The starting design is a nanobody that sits across a largely helical surface of its target, a DUF4760 domain-containing protein from Streptomyces. Every structure and outcome here is computed rather than measured, with each effect drawn from a comparison of predicted interfaces.

The target sequence is: MKRDIRRVSLFYDDVGKLVAHGVVEESLIIGSYGLNIVNMWDVLAPYIYKERILTTKAMLYFEDLAARAKARPMESVHAH

The starting nanobody sequence is: EVQLVESGGGLVQAGGSLRLSCVASGINIEDELMAWYRQPPGNERDWVATIYDDDKHYADSVKGRFTVSRDNAKNTLYLQMNSLEPEDTATYYCWDLFNQIWGQGTLVTVSS

Folding the sequences together gives this model.
């Protein structure tokens, strides 16, 4: 995976870690960034799956964060 | 001062073809991860295709029918759409991931 894509993916994975462990409120993150998180996952997922051939658990928190964003109704979060 | 401008949309019959263009300024698209999205009327924006270096990726719904490409000399991104279906009716947007910039969109209407 190219370094620029890895850096962007790691940012979302770190945010996903904070959300998954309750360090930040999920609704605050999804409300501010939910549409962008979904868009970023859609574009980056093919590169992440390719990385998982070598690193089987790469970007699990980013994947979890995207799943959370997809599950929330737009009525209950702010669109950006 | 980064700008993306889409063109090439219009009305086409089912089974037909269109080529969309996205002209970029303020960036060199050769260095960017570029993508096409579409927004059907009354629906959310959906990912269509991505190009980065030599890598191209497509949504399952368009594989085999759509081709993304670019002309680095013209700083222009393309989407060739073949075998169009009424379900392809949408406003199509180009997007630059690293700069987080969207174009204004171009409307494609596919009639039966």
């Amino acid at each position: 995976m190219k370094r620029d894509i890895r850096r962007v993916s790691l940012f979302y994975d770190d945010v996903g870690k904070l959300v998954a462990h309750g360090v930040v409120e999920e609704s605050l993150i999804i409300g501010s960034y939910g549409l962008n998180i979904v868009n970023m996952w859609d574009v980056l997922a093919p590169y992440i799956y390719k990385e998982r051939i070598l690193t089987t658990k790469a970007m699990l928190y980013f994947e979890d964060l995207a799943a959370r964003a997809k599950a929330r109704p737009m009525e209950s979060v702010h669109a950006h | 001062e980064v700008q993306l401008v889409e063109s090439g949309g219009g009305l086409v019959q089912a089974g037909g073809s269109l080529r969309l263009s996205c002209v970029a300024s303020g960036i060199n698209i050769e260095d960017e991860l570029m993508a096409w999205y579409r927004q059907p009327p009354g629906n959310e924006r959906d990912w269509v295709a991505t190009i980065y270096d030599d890598d191209k990726h497509y949504a399952d719904s368009v594989k085999g029918r759509f081709t993304v490409s670019r002309d680095n000399a013209k700083n222009t991104l393309y989407l060739q759409m073949n075998s169009l279906e009424p379900e392809d009716t949408a406003t199509y947007y180009c997007w630059d991931l690293f700069n987080q910039i969207w174009g204004q969109g171009t409307l494609v209407t596919v009639s039966s």

Residues are numbered sequentially along each chain, not by an antibody convention. The binder's Leu33 in CDR1, Tyr37 in the framework, and Trp95 and Leu97 in CDR3 gather around target Val43, with the CDR3 pair also covering target Met40. CDR2 lies against the target's Lys2, Ile5, Pro46 and Tyr47, while framework Trp47 rests on target Asp42. This nanobody is the initial template, meaning the best design so far, on which each new design is built and against which it is judged.

The first design has lysine in place of Tyr52, a CDR2 residue that lies against target Lys2, Ile5 and Tyr47. It ranks far worse than the template. The prediction cannot place the binder with confidence, plausibly because a broad ring has given way to a flexible positive chain beside the target's own Lys2.

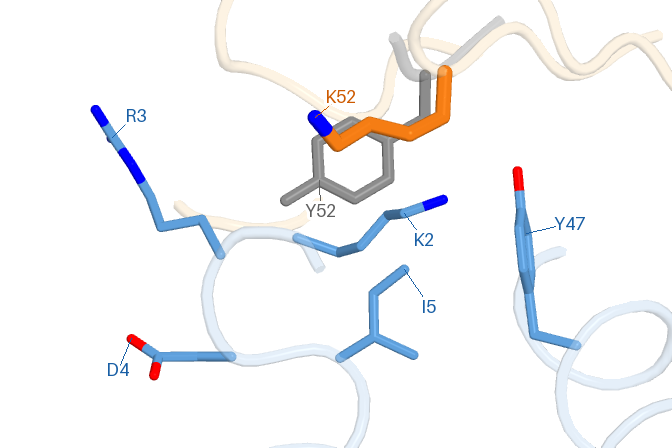
Lysine (orange) in place of binder Tyr52 (gray), with target Lys2, Arg3, Asp4, Ile5 and Tyr47 in blue. The close-ups each come from a single predicted structure, whose polar contacts are dashed; the text goes by what most predictions agree on, which may be fewer bonds.

Tryptophan in place of Tyr52 sets a larger ring among the same neighbors. This design scores about level with the template and is not carried forward. The indole keeps the tyrosine's partners and adds target Arg3, while contacts elsewhere are both gained and lost. The site appears to tolerate extra aromatic bulk without rewarding it.

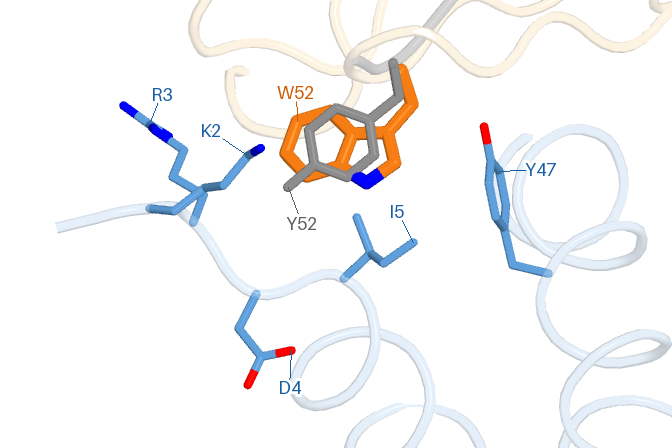
Tryptophan in place of binder Tyr52, with target Lys2, Arg3, Asp4, Ile5 and Tyr47.

Further along CDR2, lysine is put in place of His57, which rests on target Pro46 and Tyr47. The design comes out behind in the prediction. Lysine retains only the proline contact, and binder Asp55 also stops packing against target Tyr47. A narrow, mobile chain probably covers these cyclic side chains less well than a flat ring.

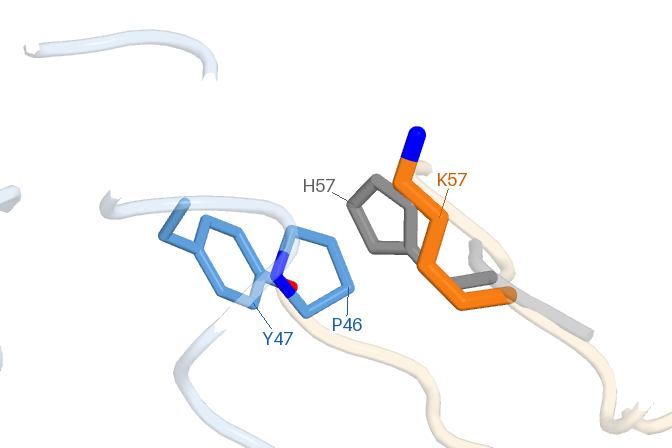
Lysine in place of binder His57, with target Pro46 and Tyr47.

The next design carries arginine in place of Leu33, whose side chain meets target Ile5 and Val43. The substitution is predicted to be severely damaging. No reliable binding arrangement emerges, and a likely cause is that these nonpolar neighbors cannot compensate a long, charged side chain for the water it must shed.

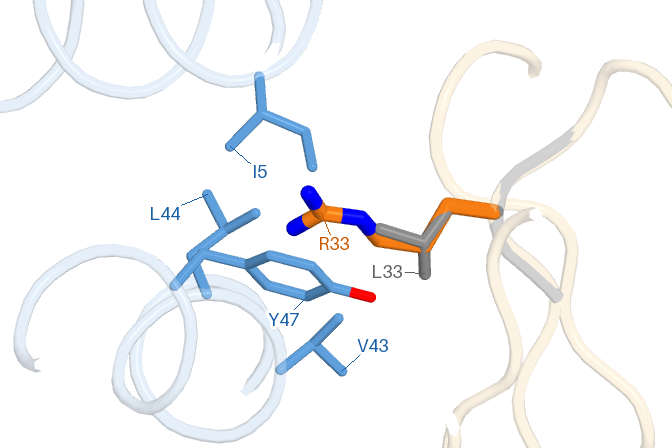
Arginine in place of binder Leu33, laid onto the template's pose beside target Ile5, Val43, Leu44 and Tyr47.

Phenylalanine in place of His57 changes the ring lying over target Pro46 and Tyr47. This design ranks better and becomes the template. The phenyl ring keeps both partners and reaches target Lys50, while binder Asp55 gains a hydrogen bond to target Tyr47 and binder Leu33 loses contact with target Ile5. A larger, nonpolar face probably suits the proline, the tyrosine and the hydrocarbon stem of the lysine.

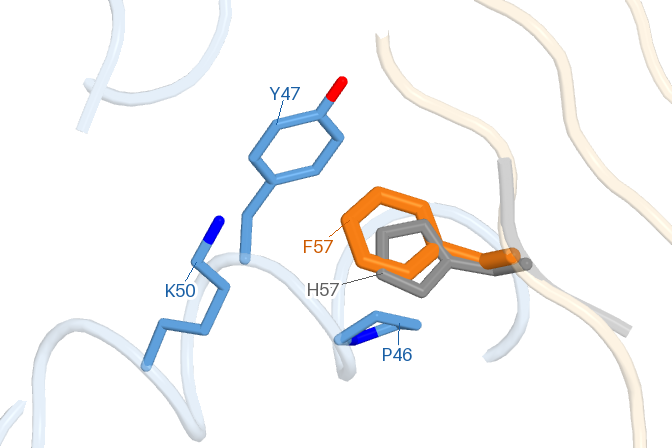
Phenylalanine in place of binder His57, with target Pro46, Tyr47 and Lys50.

In CDR3, glutamate is introduced in place of Leu97, which touches target Met40, Val43 and Leu44. The result scores far below the template. The binder's position becomes uncertain, consistent with the cost of pressing a carboxylate into a hydrophobic patch.

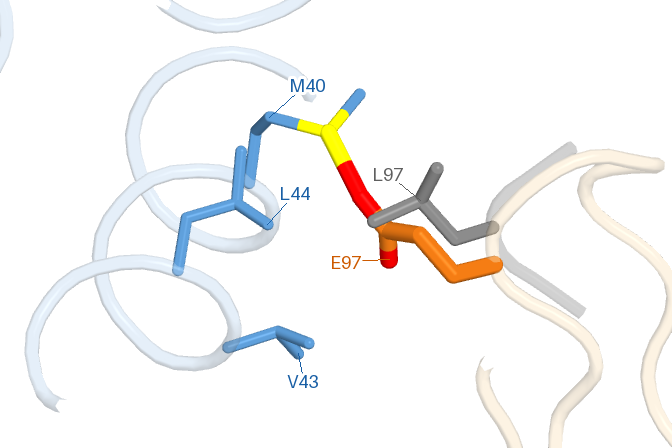
Glutamate in place of binder Leu97, with target Met40, Val43 and Leu44.

Leucine in place of Phe57 exchanges the ring spanning target Pro46, Tyr47 and Lys50 for a branched chain. It is predicted to diminish binding. Leucine no longer reaches the lysine, and the hydrogen bond from binder Asp55 to target Tyr47 is among the other losses, although binder Asp31 picks up contacts at the target's N-terminus. Hydrophobicity alone seems insufficient here without the ring's breadth.

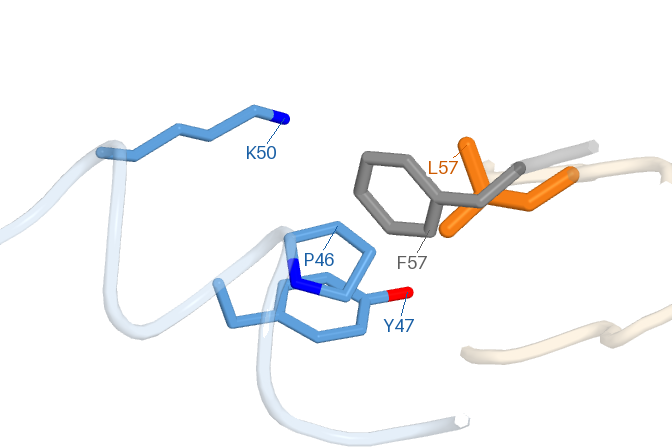
Leucine in place of binder Phe57, with target Pro46, Tyr47 and Lys50.

Another design has tyrosine in place of Asp55, which in this template forms a salt bridge with target Lys2 and both touches and hydrogen-bonds to target Tyr47. It ranks far worse. The new ring lies against target Tyr47 and Lys50 but makes neither polar link, and binder Asp53 also loses its salt bridge to target Lys2. New contacts from CDR1 apparently cannot make up for this lost charge pairing.

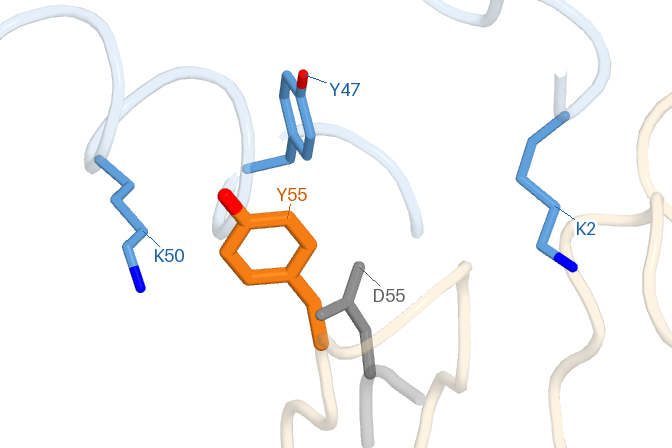
Tyrosine in place of binder Asp55, with target Lys2, Tyr47 and Lys50.

Histidine is then put in place of Tyr52, which now leans on target Lys2 and Ile5 and hydrogen-bonds to target Asp4. The design scores below the template. Histidine contacts target Ile5 and Tyr47 but gives up Lys2 and Asp4, suggesting that the smaller ring lacks the necessary reach.

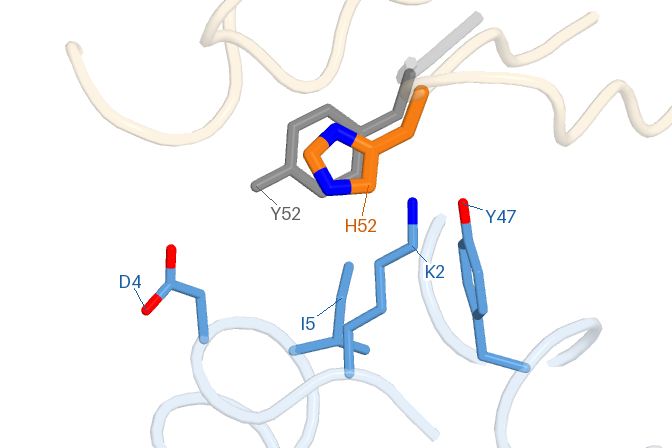
Histidine in place of binder Tyr52, with target Lys2, Asp4, Ile5 and Tyr47.

Serine in place of Tyr52 removes the ring from the same site altogether. This too comes out behind. Serine only grazes target Met1, Ile5 and Tyr47, and binder Asp53 and Asp55 lose polar links, although binder Leu33 gains packing. A hydroxyl on so short a chain probably cannot stand in for the tyrosine's surface.

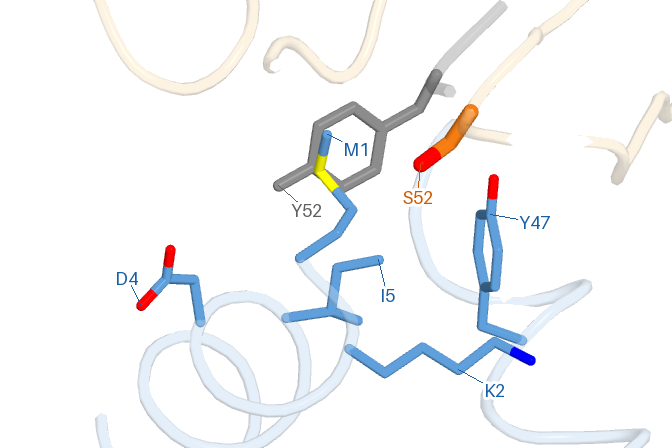
Serine in place of binder Tyr52, with target Met1, Lys2, Asp4, Ile5 and Tyr47.

A paired design has tyrosine in place of Thr50, which just brushes target Val43, and leucine in place of Phe57, which covers target Pro46, Tyr47 and Lys50. It falls far behind in the prediction, and no dependable complex is obtained. Because the leucine alone is less damaging on this same template, the tyrosine probably adds a penalty of its own, perhaps through crowding.

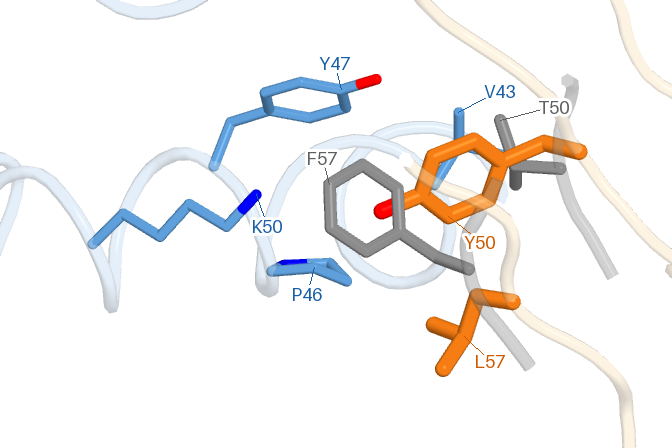
Tyrosine in place of binder Thr50 and leucine in place of binder Phe57, with target Val43, Pro46, Tyr47 and Lys50.

Alanine in place of Leu97 shortens the side chain that meets target Met40, Val43 and Leu44. The substitution is predicted to be advantageous, and this design becomes the template. Alanine touches only the methionine, while binder Tyr37 trades its packing against target Val43 for a hydrogen bond to target Asp42. The contacts do not fully explain the gain. A small nonpolar residue may let its neighbors settle without introducing a charge, as glutamate does.

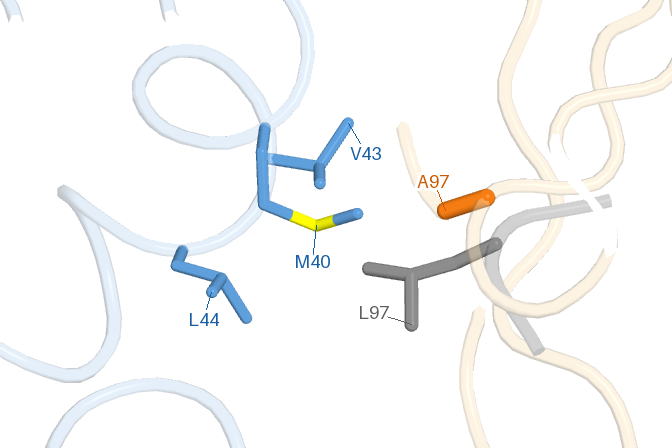
Alanine in place of binder Leu97, with target Met40, Val43 and Leu44.

On this template, lysine is put in place of Thr50, still in only glancing contact with target Val43. The design ranks far worse. As with the pair containing tyrosine here, the binder finds no convincing placement. A lightly engaged position may have little spare room, and burying a charge could add to the cost.

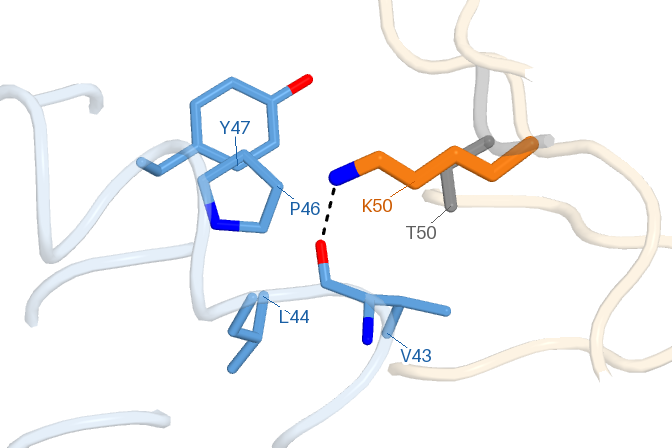
Lysine in place of binder Thr50, with target Val43, Leu44, Pro46 and Tyr47.

Arginine in place of Leu33 is next tried alongside binder Phe57 and Ala97, a setting in which the leucine rests on target Val43. The design scores far below the template. Again the complex cannot be modelled with confidence, suggesting that the mismatch with this nonpolar surface persists despite the substitutions elsewhere.

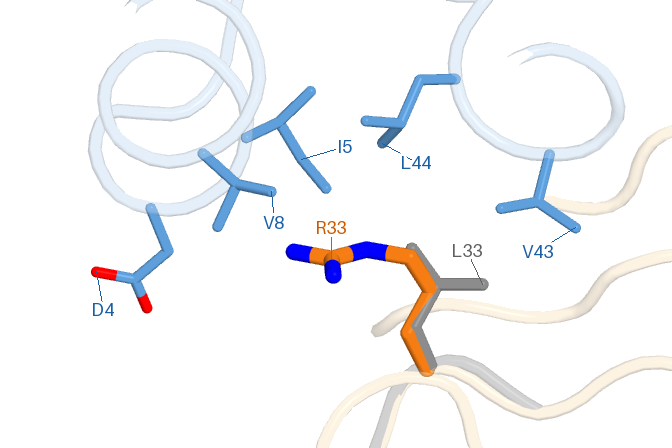
Arginine in place of binder Leu33, laid onto the template's pose beside target Asp4, Ile5, Val8, Val43 and Leu44.

Another pair combines tyrosine in place of Phe57, the ring over target Pro46, Tyr47 and Lys50, with leucine in place of Ala97, which touches target Met40. Together they are predicted to diminish binding sharply. The tyrosine hydrogen-bonds to target Lys50 instead of packing against it, and the leucine reaches target Met40 and Leu44. Despite some gains elsewhere, binder Tyr37 and Tyr52 lose their hydrogen bonds to target Asp42 and Asp4, respectively. Undoing the favorable alanine probably contributes, but the tyrosine's effect is not tested alone.

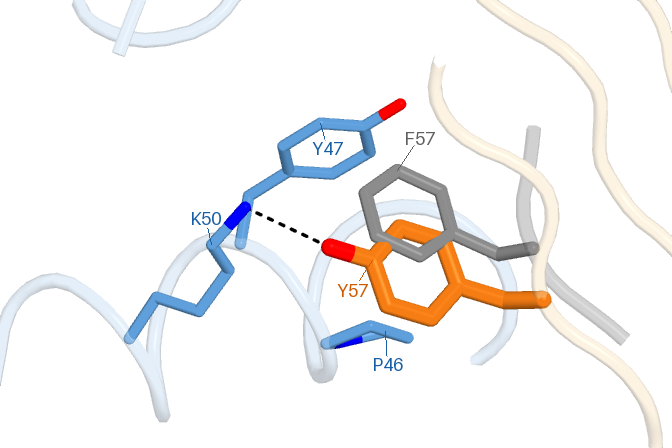
Tyrosine in place of binder Phe57, with target Pro46, Tyr47 and Lys50.

Glutamate in place of Asp55 lengthens the acid that pairs with target Lys2 and hydrogen-bonds to target Tyr47. It ranks worse than the template. The salt bridge switches to target Lys50, which no longer touches binder Phe57. Length therefore seems to matter as well as charge, with aspartate better placed to engage target Lys2 and leave the phenyl ring's packing intact.

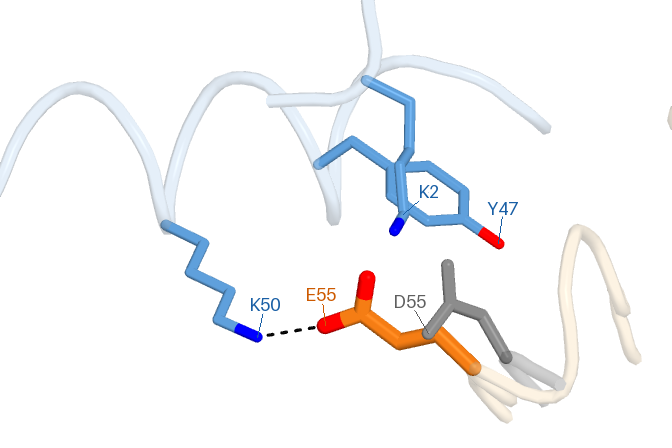
Glutamate in place of binder Asp55, with target Lys2, Tyr47 and Lys50.

A further design has valine in place of Ile29, a CDR1 residue without consistent target contact, and phenylalanine in place of Gln100, a CDR3 residue that hydrogen-bonds to target Tyr12 and Asn36. It comes out ahead in the prediction, and both substitutions are kept. Valine likewise makes no lasting contact, while phenylalanine gives up the hydrogen bonds and lies against target Asn36 and Met40. Added nonpolar cover on the methionine is a plausible explanation, although neither substitution is tested separately.

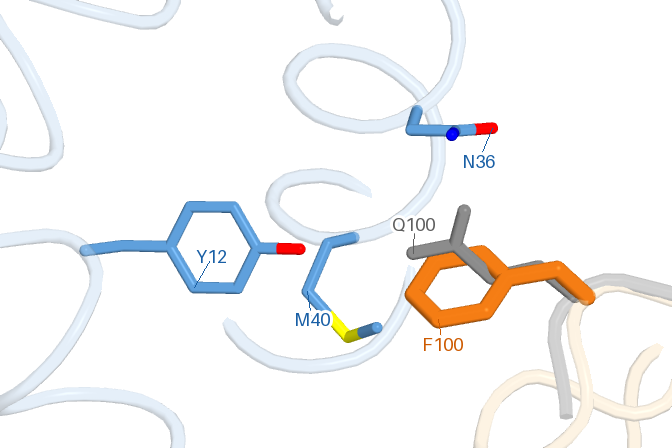
Phenylalanine in place of binder Gln100, with target Tyr12, Asn36 and Met40.

This design, carrying Val29, Phe57, Ala97 and Phe100, is the best overall. It ranks far better than the starting nanobody, and its interface is predicted with confidence.

Its sequence is: EVQLVESGGGLVQAGGSLRLSCVASGINVEDELMAWYRQPPGNERDWVATIYDDDKFYADSVKGRFTVSRDNAKNTLYLQMNSLEPEDTATYYCWDAFNFIWGQGTLVTVSS

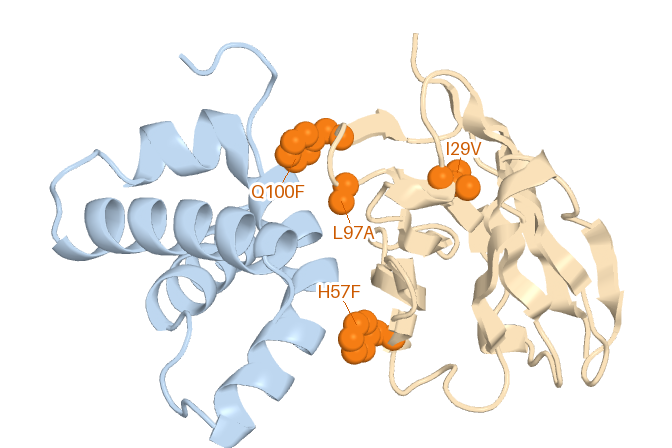
The final complex, with the target in pale blue, the binder in pale orange and the side chains that differ from the start as orange spheres.

Against this target, the predictions favor nonpolar cover over Met40 and Val43, supplied by the binder's Leu33, Trp95 and a small Ala97. Binder Phe100 extends that cover, though the evidence for it comes only in combination with Val29. Framework Tyr37, Trp47 and Trp102 line the target's Asn39, Asp42 and Pro46, but like Trp95 they are never varied, so their roles rest on modelled contacts alone.

In CDR2, the predictions favor a large aromatic residue at position 52, either tyrosine or tryptophan, and phenylalanine at position 57 over target Pro46, Tyr47 and Lys50. They also favor a short acid at binder position 55, paired with target Lys2, and a compact threonine at binder position 50. The binder substitutions they argue against are arginine at 33, glutamate at 97, long or bulky side chains at 50 and 55, lysine or smaller residues at 52, and lysine or leucine in place of the ring at 57.